Researcher: The target is a phosphopantetheine-binding protein from Gammaproteobacteria.

Target sequence: LTSVVDRSESDQPQNPAEEILFEILNRLFTNMPIKLDSDFFDDLGGHSLLAAVLISNLRVHTEYSHLTIQNLYQARRVGAIAALM

Starting nanobody, numbered sequentially: EVQLVESGGGVVQPGGSLRLSCAASGSIFGVLLFAWYRQAPGKQRELVALILRDGETLSADSVKGRFTISRVNAKDTVYLQMNSLRPEDTALYYCYMVRWRGGDLEEYWGQGTLVTVSS

The two are predicted to dock like this:
Amino acid sequence: LTSVVDRSESDQPQNPAEEILFEILNRLFTNMPIKLDSDFFDDLGGHSLLAAVLISNLRVHTEYSHLTIQNLYQARRVGAIAALM
Amino acid sequence: EVQLVESGGGVVQPGGSLRLSCAASGSIFGVLLFAWYRQAPGKQRELVALILRDGETLSADSVKGRFTISRVNAKDTVYLQMNSLRPEDTALYYCYMVRWRGGDLEEYWGQGTLVTVSS
């Protein structure tokens, strides 16, 4: 139980980049718990189109315009994606 | 409110080339990407290539190096240049657009243009 609660608390966005990422992901993947260790592809069901939608949305924010689709494929996990932001 | 109209399909021999065009009418404010999909008889619709509003592209492995998606700046027209065509490229090709509007994703599909590669 503590491990589940720890994951819930540790999975809350803790900086502006994570807040933006979670906001977009929650709109793309409704009815799904989003966690920092979630795999965008295997856990959330992402694919090439959704990866492109995510990156295009993130690039609306100029501070994240460096992030590419390839970065997403290599990082895979939500926390790893956020670390590249 | 957005209409996508494809053109450029036809019959071509293996090794040939075709260029598909997709014209978007109406407002494309909030566009995130354009894409080309294709569907061969009895198969699932599959992504061929996409282009983000800022120009980054992605192509399916099956067409990489042979097909190029492009968009002219400030135009509502997207192209798919198809080179070195093979019989397995035979399909109905669809133009596709996604935009973000009021916190929602809106998807738009064209009616499709048929490409037949036949020896």

Modeller: All the structures and outcomes here come from comparing computed predictions, and none is measured.

Researcher: Is binding to the target preserved with R53W, in the binder's CDR2?

Modeller: Preserved and improved, the prediction says. Arg53 only grazes the target's Ser56 and Val60, whereas tryptophan lies against the target's Ser56 and Arg59 and hydrogen-bonds to the Ser56 backbone. The broad ring probably covers this helix better, and removing a positive charge near Arg59 may also help. Although binder Trp100 loses its contact with target Asn57, this mutant becomes the incumbent, the design that further changes build on.

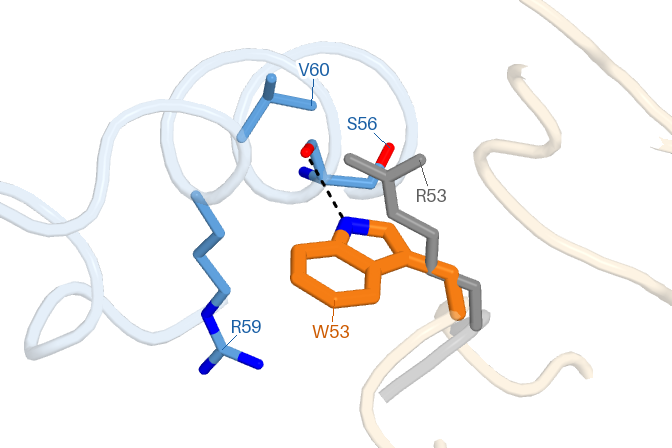
R53W beside target Ser56, Arg59 and Val60, with the old side chain gray, the new one orange and target residues blue. Dashes in these pictures mark polar contacts in a single prediction; some don't hold up in repeat predictions, and the text doesn't count them.

Researcher: Does L58Y, also in CDR2, make the binder stick better?

Modeller: No, it makes predicted binding far worse. Leu58 lightly brushes the target's Ser48, Ile69 and Tyr73. Tyrosine keeps only the first two, and binder Asp54 stops packing against target Arg59. The larger ring may fit poorly, though such small shifts hardly explain so large a loss. Leu58 stays.

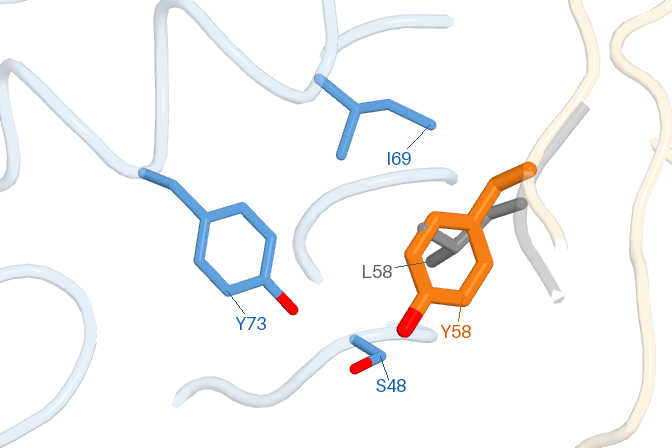
L58Y with target Ser48, Ile69 and Tyr73.

Researcher: Does E56I in CDR2 weaken binding?

Modeller: Yes, severely, according to the prediction. Glu56 forms a salt bridge with target Arg59, hydrogen-bonds to the backbone of target Ile69, and rests against both and the loop residue Thr68. Isoleucine's side chain can make neither polar interaction, which probably explains why the mutant cannot be placed reliably on the target. The incumbent stands.

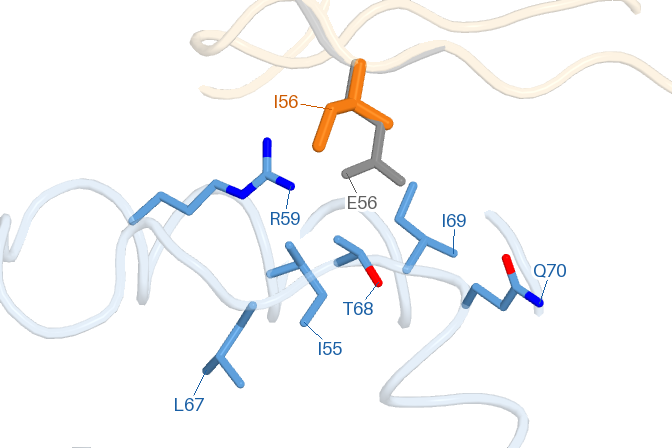
E56I laid onto the incumbent's pose, with target Ile55, Arg59, Leu67, Thr68, Ile69 and Gln70.

Researcher: Does binding survive W100V, in CDR3?

Modeller: No, it is predicted to fall sharply. Trp100 leans on target Arg27, and with valine the complex has no dependable arrangement. A short, branched side chain presumably cannot reach that helix. The change is dropped.

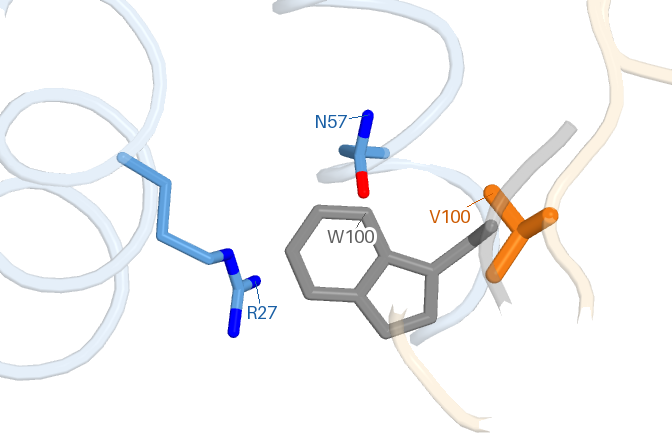
W100V with target Arg27 and Asn57.

Researcher: Does L32H, in CDR1, tighten the binder's hold?

Modeller: No, modelled binding gets worse. Leu32 sits against target Ser56 and Asn57, while histidine merely skims Ser56. Binder Val31 takes up both contacts, and binder Leu58 settles against target Tyr73, but that apparently does not compensate. The polar ring seems a poorer fit, so leucine remains.

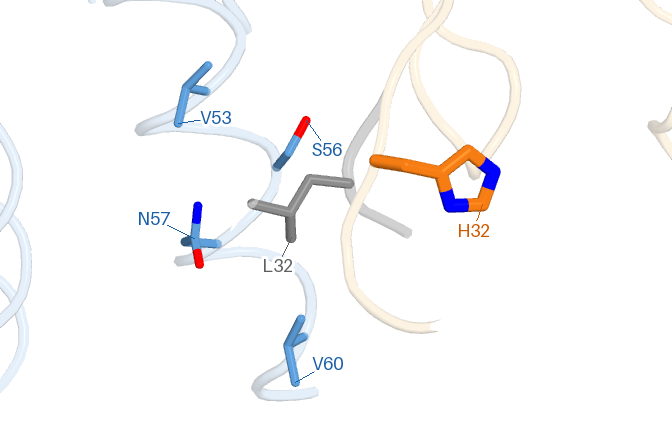
L32H with target Val53, Ser56, Asn57 and Val60.

Researcher: Does L58Q weaken binding?

Modeller: Yes, the predicted loss is large, and the mutant has no trustworthy docking position. Leucine's contacts with target Ser48, Ile69 and Tyr73 are faint, but a polar amide may be unwelcome beside the latter two. The incumbent is unchanged.

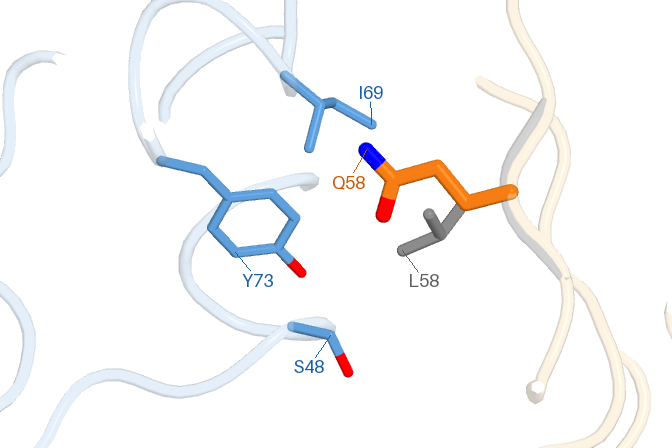
L58Q laid onto the incumbent's pose, with target Ser48, Ile69 and Tyr73.

Researcher: Is binding preserved in the E56Q mutant?

Modeller: No, computed binding is greatly reduced, and the binder's placement becomes uncertain. Glutamine is about the size of glutamate and could still accept a hydrogen bond from the target's Ile69 backbone, but it cannot form the salt bridge with target Arg59. Together with E56I, this suggests that the negative charge itself matters. Glu56 is kept.

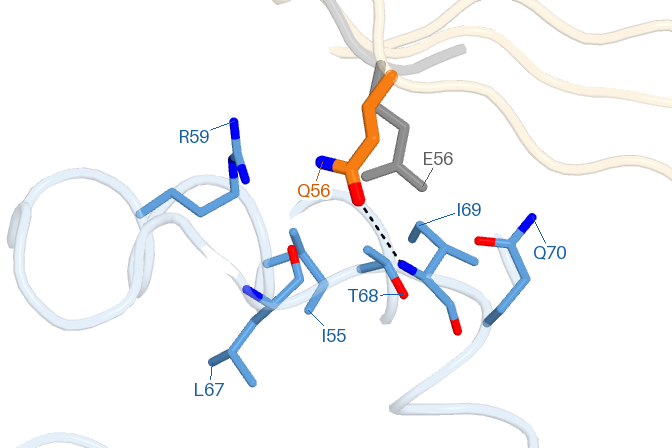
E56Q with target Ile55, Arg59, Leu67, Thr68, Ile69 and Gln70.

Researcher: Does W100Y make the binder stick better?

Modeller: No, it is expected to bind far less well. Where tryptophan rests on target Arg27, tyrosine yields no reliable complex. An aromatic ring alone is apparently insufficient, and the side chain's shape or the position of its hydrogen-bond donor may matter. The mutant is set aside.

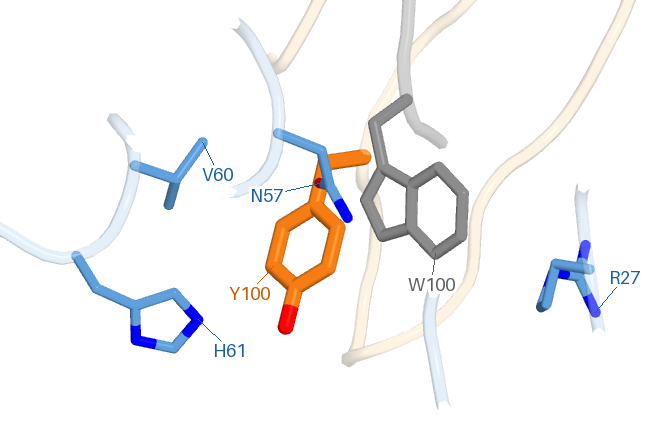
W100Y with target Arg27, Asn57, Val60 and His61.

Researcher: Does W53E weaken binding?

Modeller: Yes, markedly in the prediction, which no longer settles on a bound arrangement. A negative charge might look attractive near target Arg59, but the change removes the ring that covers that residue and target Ser56. Glutamate's side chain also cannot donate a hydrogen bond to the Ser56 backbone. Since tryptophan beats both arginine and glutamate, its packing and hydrogen bond probably count for more than charge. Trp53 stays.

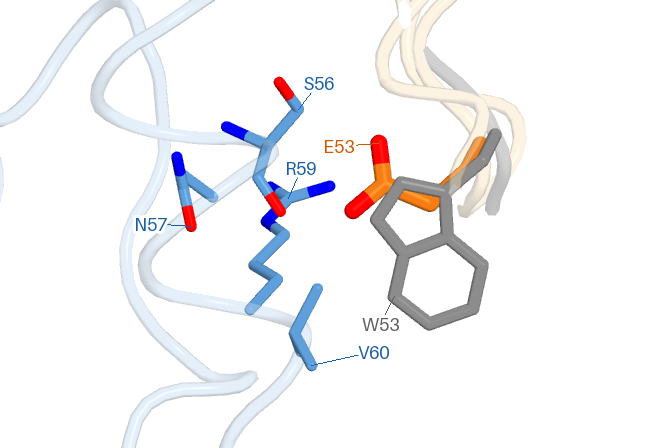
W53E laid onto the incumbent's pose, with target Ser56, Asn57, Arg59 and Val60.

Researcher: Is binding maintained with L58S?

Modeller: No, predicted binding drops steeply, with no credible placement of the binder. Serine is probably too small and polar to replace leucine beside target Ser48, Ile69 and Tyr73. With tyrosine and glutamine also faring badly, a medium-sized aliphatic residue seems preferred, perhaps to support the binder's own loop, since the light contacts do not explain the sensitivity. Leu58 is retained.

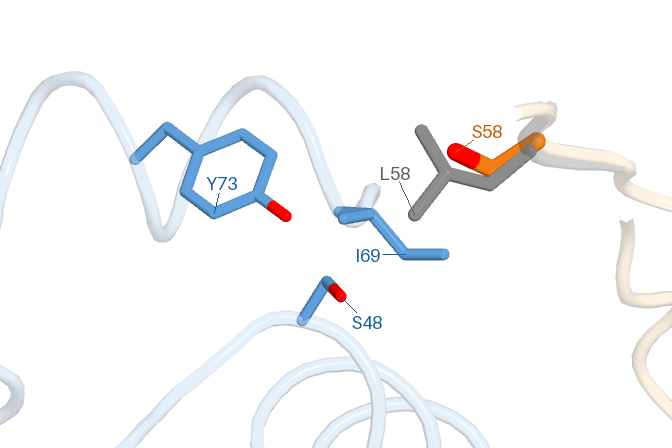
L58S laid onto the incumbent's pose, with target Ser48, Ile69 and Tyr73.

Researcher: Does L33V, in CDR1, give the binder a better grip?

Modeller: Yes, it improves predicted binding. Leu33 meets the target's Leu49, Ala52 and Val53, a hydrophobic patch on one helix. Valine keeps Ala52 and Val53 and gives up Leu49, so the contacts alone do not explain the gain. Possibly the compact side chain lets the surfaces meet with less strain. The new incumbent carries R53W+L33V.

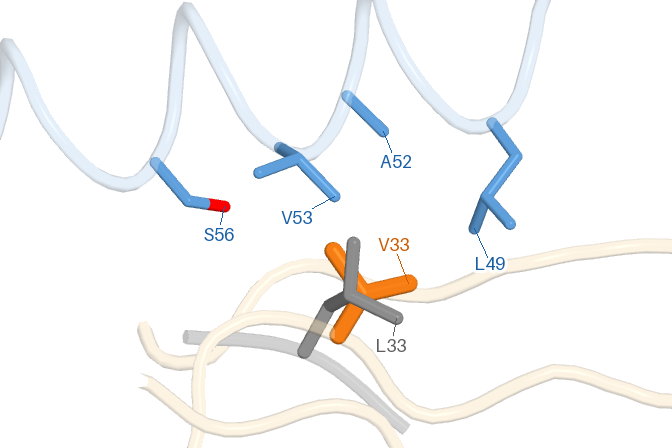
L33V with target Leu49, Ala52, Val53 and Ser56.

Researcher: Does V98M, in CDR3, weaken binding?

Modeller: Yes, it is predicted to. Val98 only just reaches target Val53, and methionine makes fuller contact there, but binder Leu58 loses its packing against target Ile69. The extra bulk may nudge the binder out of position, so that a local gain costs contact elsewhere. Val98 stays.

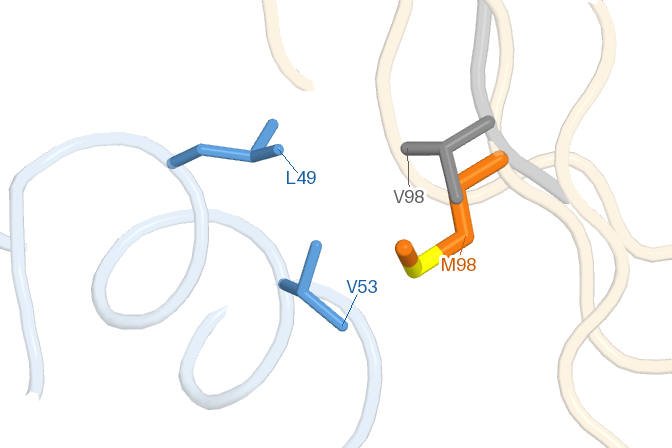
V98M with target Leu49 and Val53.

Researcher: Is binding preserved with L105F, also in CDR3?

Modeller: Preserved and strengthened, as modelled. In the incumbent, Leu105 lies against target Val53. Phenylalanine keeps that contact and adds target Arg27 and Leu28, spanning two helices, while binder Asp104 gains a salt bridge with Arg27. Binder Asp54 and Glu56 lose their packing against target Arg59, but the wider coverage and new charge pair seem to outweigh that. The incumbent is now R53W+L33V+L105F.

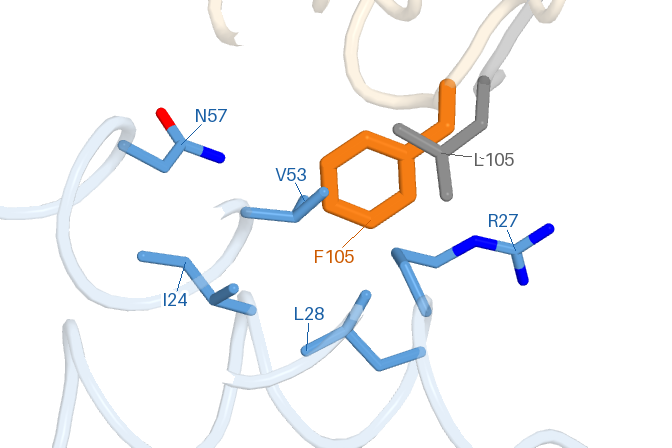
L105F with target Ile24, Arg27, Leu28, Val53 and Asn57.

Researcher: Does L32F make the binder stick better?

Modeller: No, computed binding is much worse. In this incumbent, Leu32 nestles against target Ser56 and Asn57, and its backbone hydrogen-bonds to Ser56. Phenylalanine retains only a glancing contact with Ser56. Binder Val31 gains contacts with target Ser56 and Val60, and binder Asp54 regains its packing against target Arg59, without rescuing the mutant. As with histidine, a ring appears to unseat this part of CDR1. Leu32 is kept.

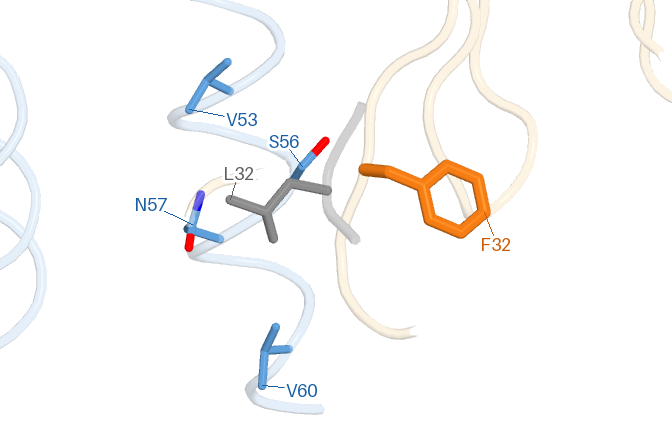
L32F with target Val53, Ser56, Asn57 and Val60.

Researcher: Does W100R weaken binding?

Modeller: No, it strengthens predicted binding. At this stage Trp100 rests against target Arg27 and Asn57. Arginine instead forms a salt bridge with target Glu23 and a hydrogen bond to Asn57, though it comes close to the like charge of Arg27. The backbone of binder Gly103 also gains a hydrogen bond to Arg27, binder Glu56 packs against target Arg59 again, and binder Trp53 loses its packing against target Val60.

Arginine and tryptophan both offer long reach and a flat group with a nitrogen donor, a combination that valine and tyrosine lack. The pairing with Glu23 plausibly gives arginine its advantage, and the change joins the incumbent.

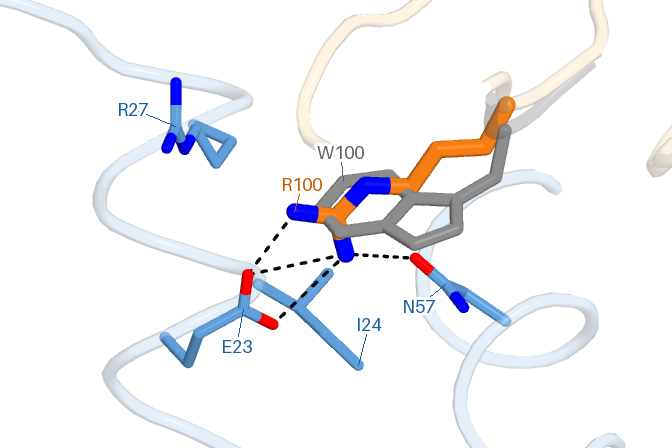
W100R with target Glu23, Ile24, Arg27 and Asn57.

Researcher: Is binding preserved with L52S, in CDR2?

Modeller: No, it is predicted to be far weaker, and no convincing complex emerges. Leu52 sits among the target's Ala52, Ile55, Ser56, Arg59 and Ile69. Serine would probably leave a gap and put a hydroxyl in a largely nonpolar spot. The incumbent stands.

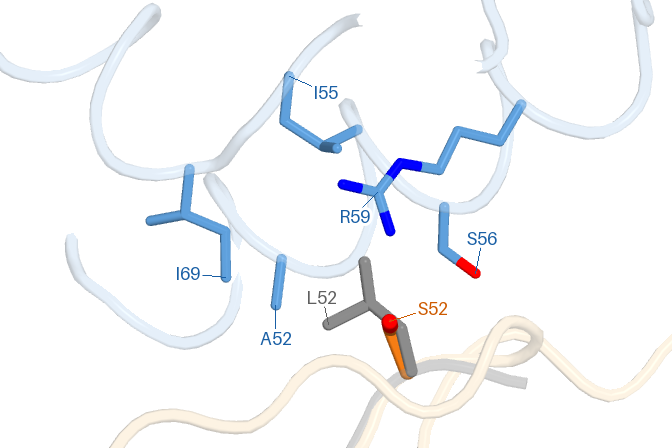
L52S laid onto the incumbent's pose, with target Ala52, Ile55, Ser56, Arg59 and Ile69.

Researcher: Which design comes out best overall?

Modeller: It is R53W+L33V+L105F+W100R, which has a confidently modelled interface and is predicted to bind far better than the starting nanobody.

Final sequence: EVQLVESGGGVVQPGGSLRLSCAASGSIFGVLVFAWYRQAPGKQRELVALILWDGETLSADSVKGRFTISRVNAKDTVYLQMNSLRPEDTALYYCYMVRRRGGDFEEYWGQGTLVTVSS

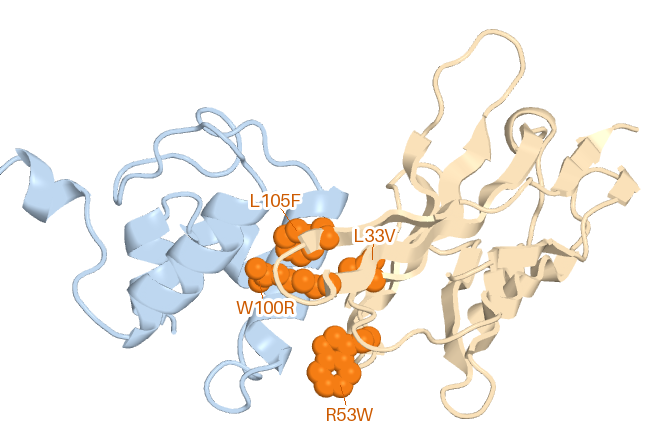
The whole final complex, with the target pale blue, the binder pale orange and the side chains that differ from the start as orange spheres.

Researcher: What does this target want from a binder?

Modeller: The predictions favor a closely fitted hydrophobic center along the target helix bearing Ala52, Val53 and Ser56. On the binder, that means leucine at 32 and 52, a compact valine at 33, tryptophan at 53 for packing and hydrogen bonding, and phenylalanine at 105 to reach across to target Arg27 and Leu28. Binder Leu50 and Tyr96 also meet the central helix, though no mutant tests them.

Around that center, they favor complementary charges. Binder Glu56 and Asp54 pair with target Arg59, binder Arg100 with target Glu23, and binder Asp104 with target Arg27. The evidence for charge is clearest at Glu56, while the roles of the two aspartates rest on modelled contacts alone.

They argue against neutralizing binder position 56, or putting rings at 32, serine at 52, charged residues at 53, methionine at 98, or valine or tyrosine at 100. They also favor leaving binder Leu58 in place, since aromatic and polar replacements cost a great deal despite its light contact with the target.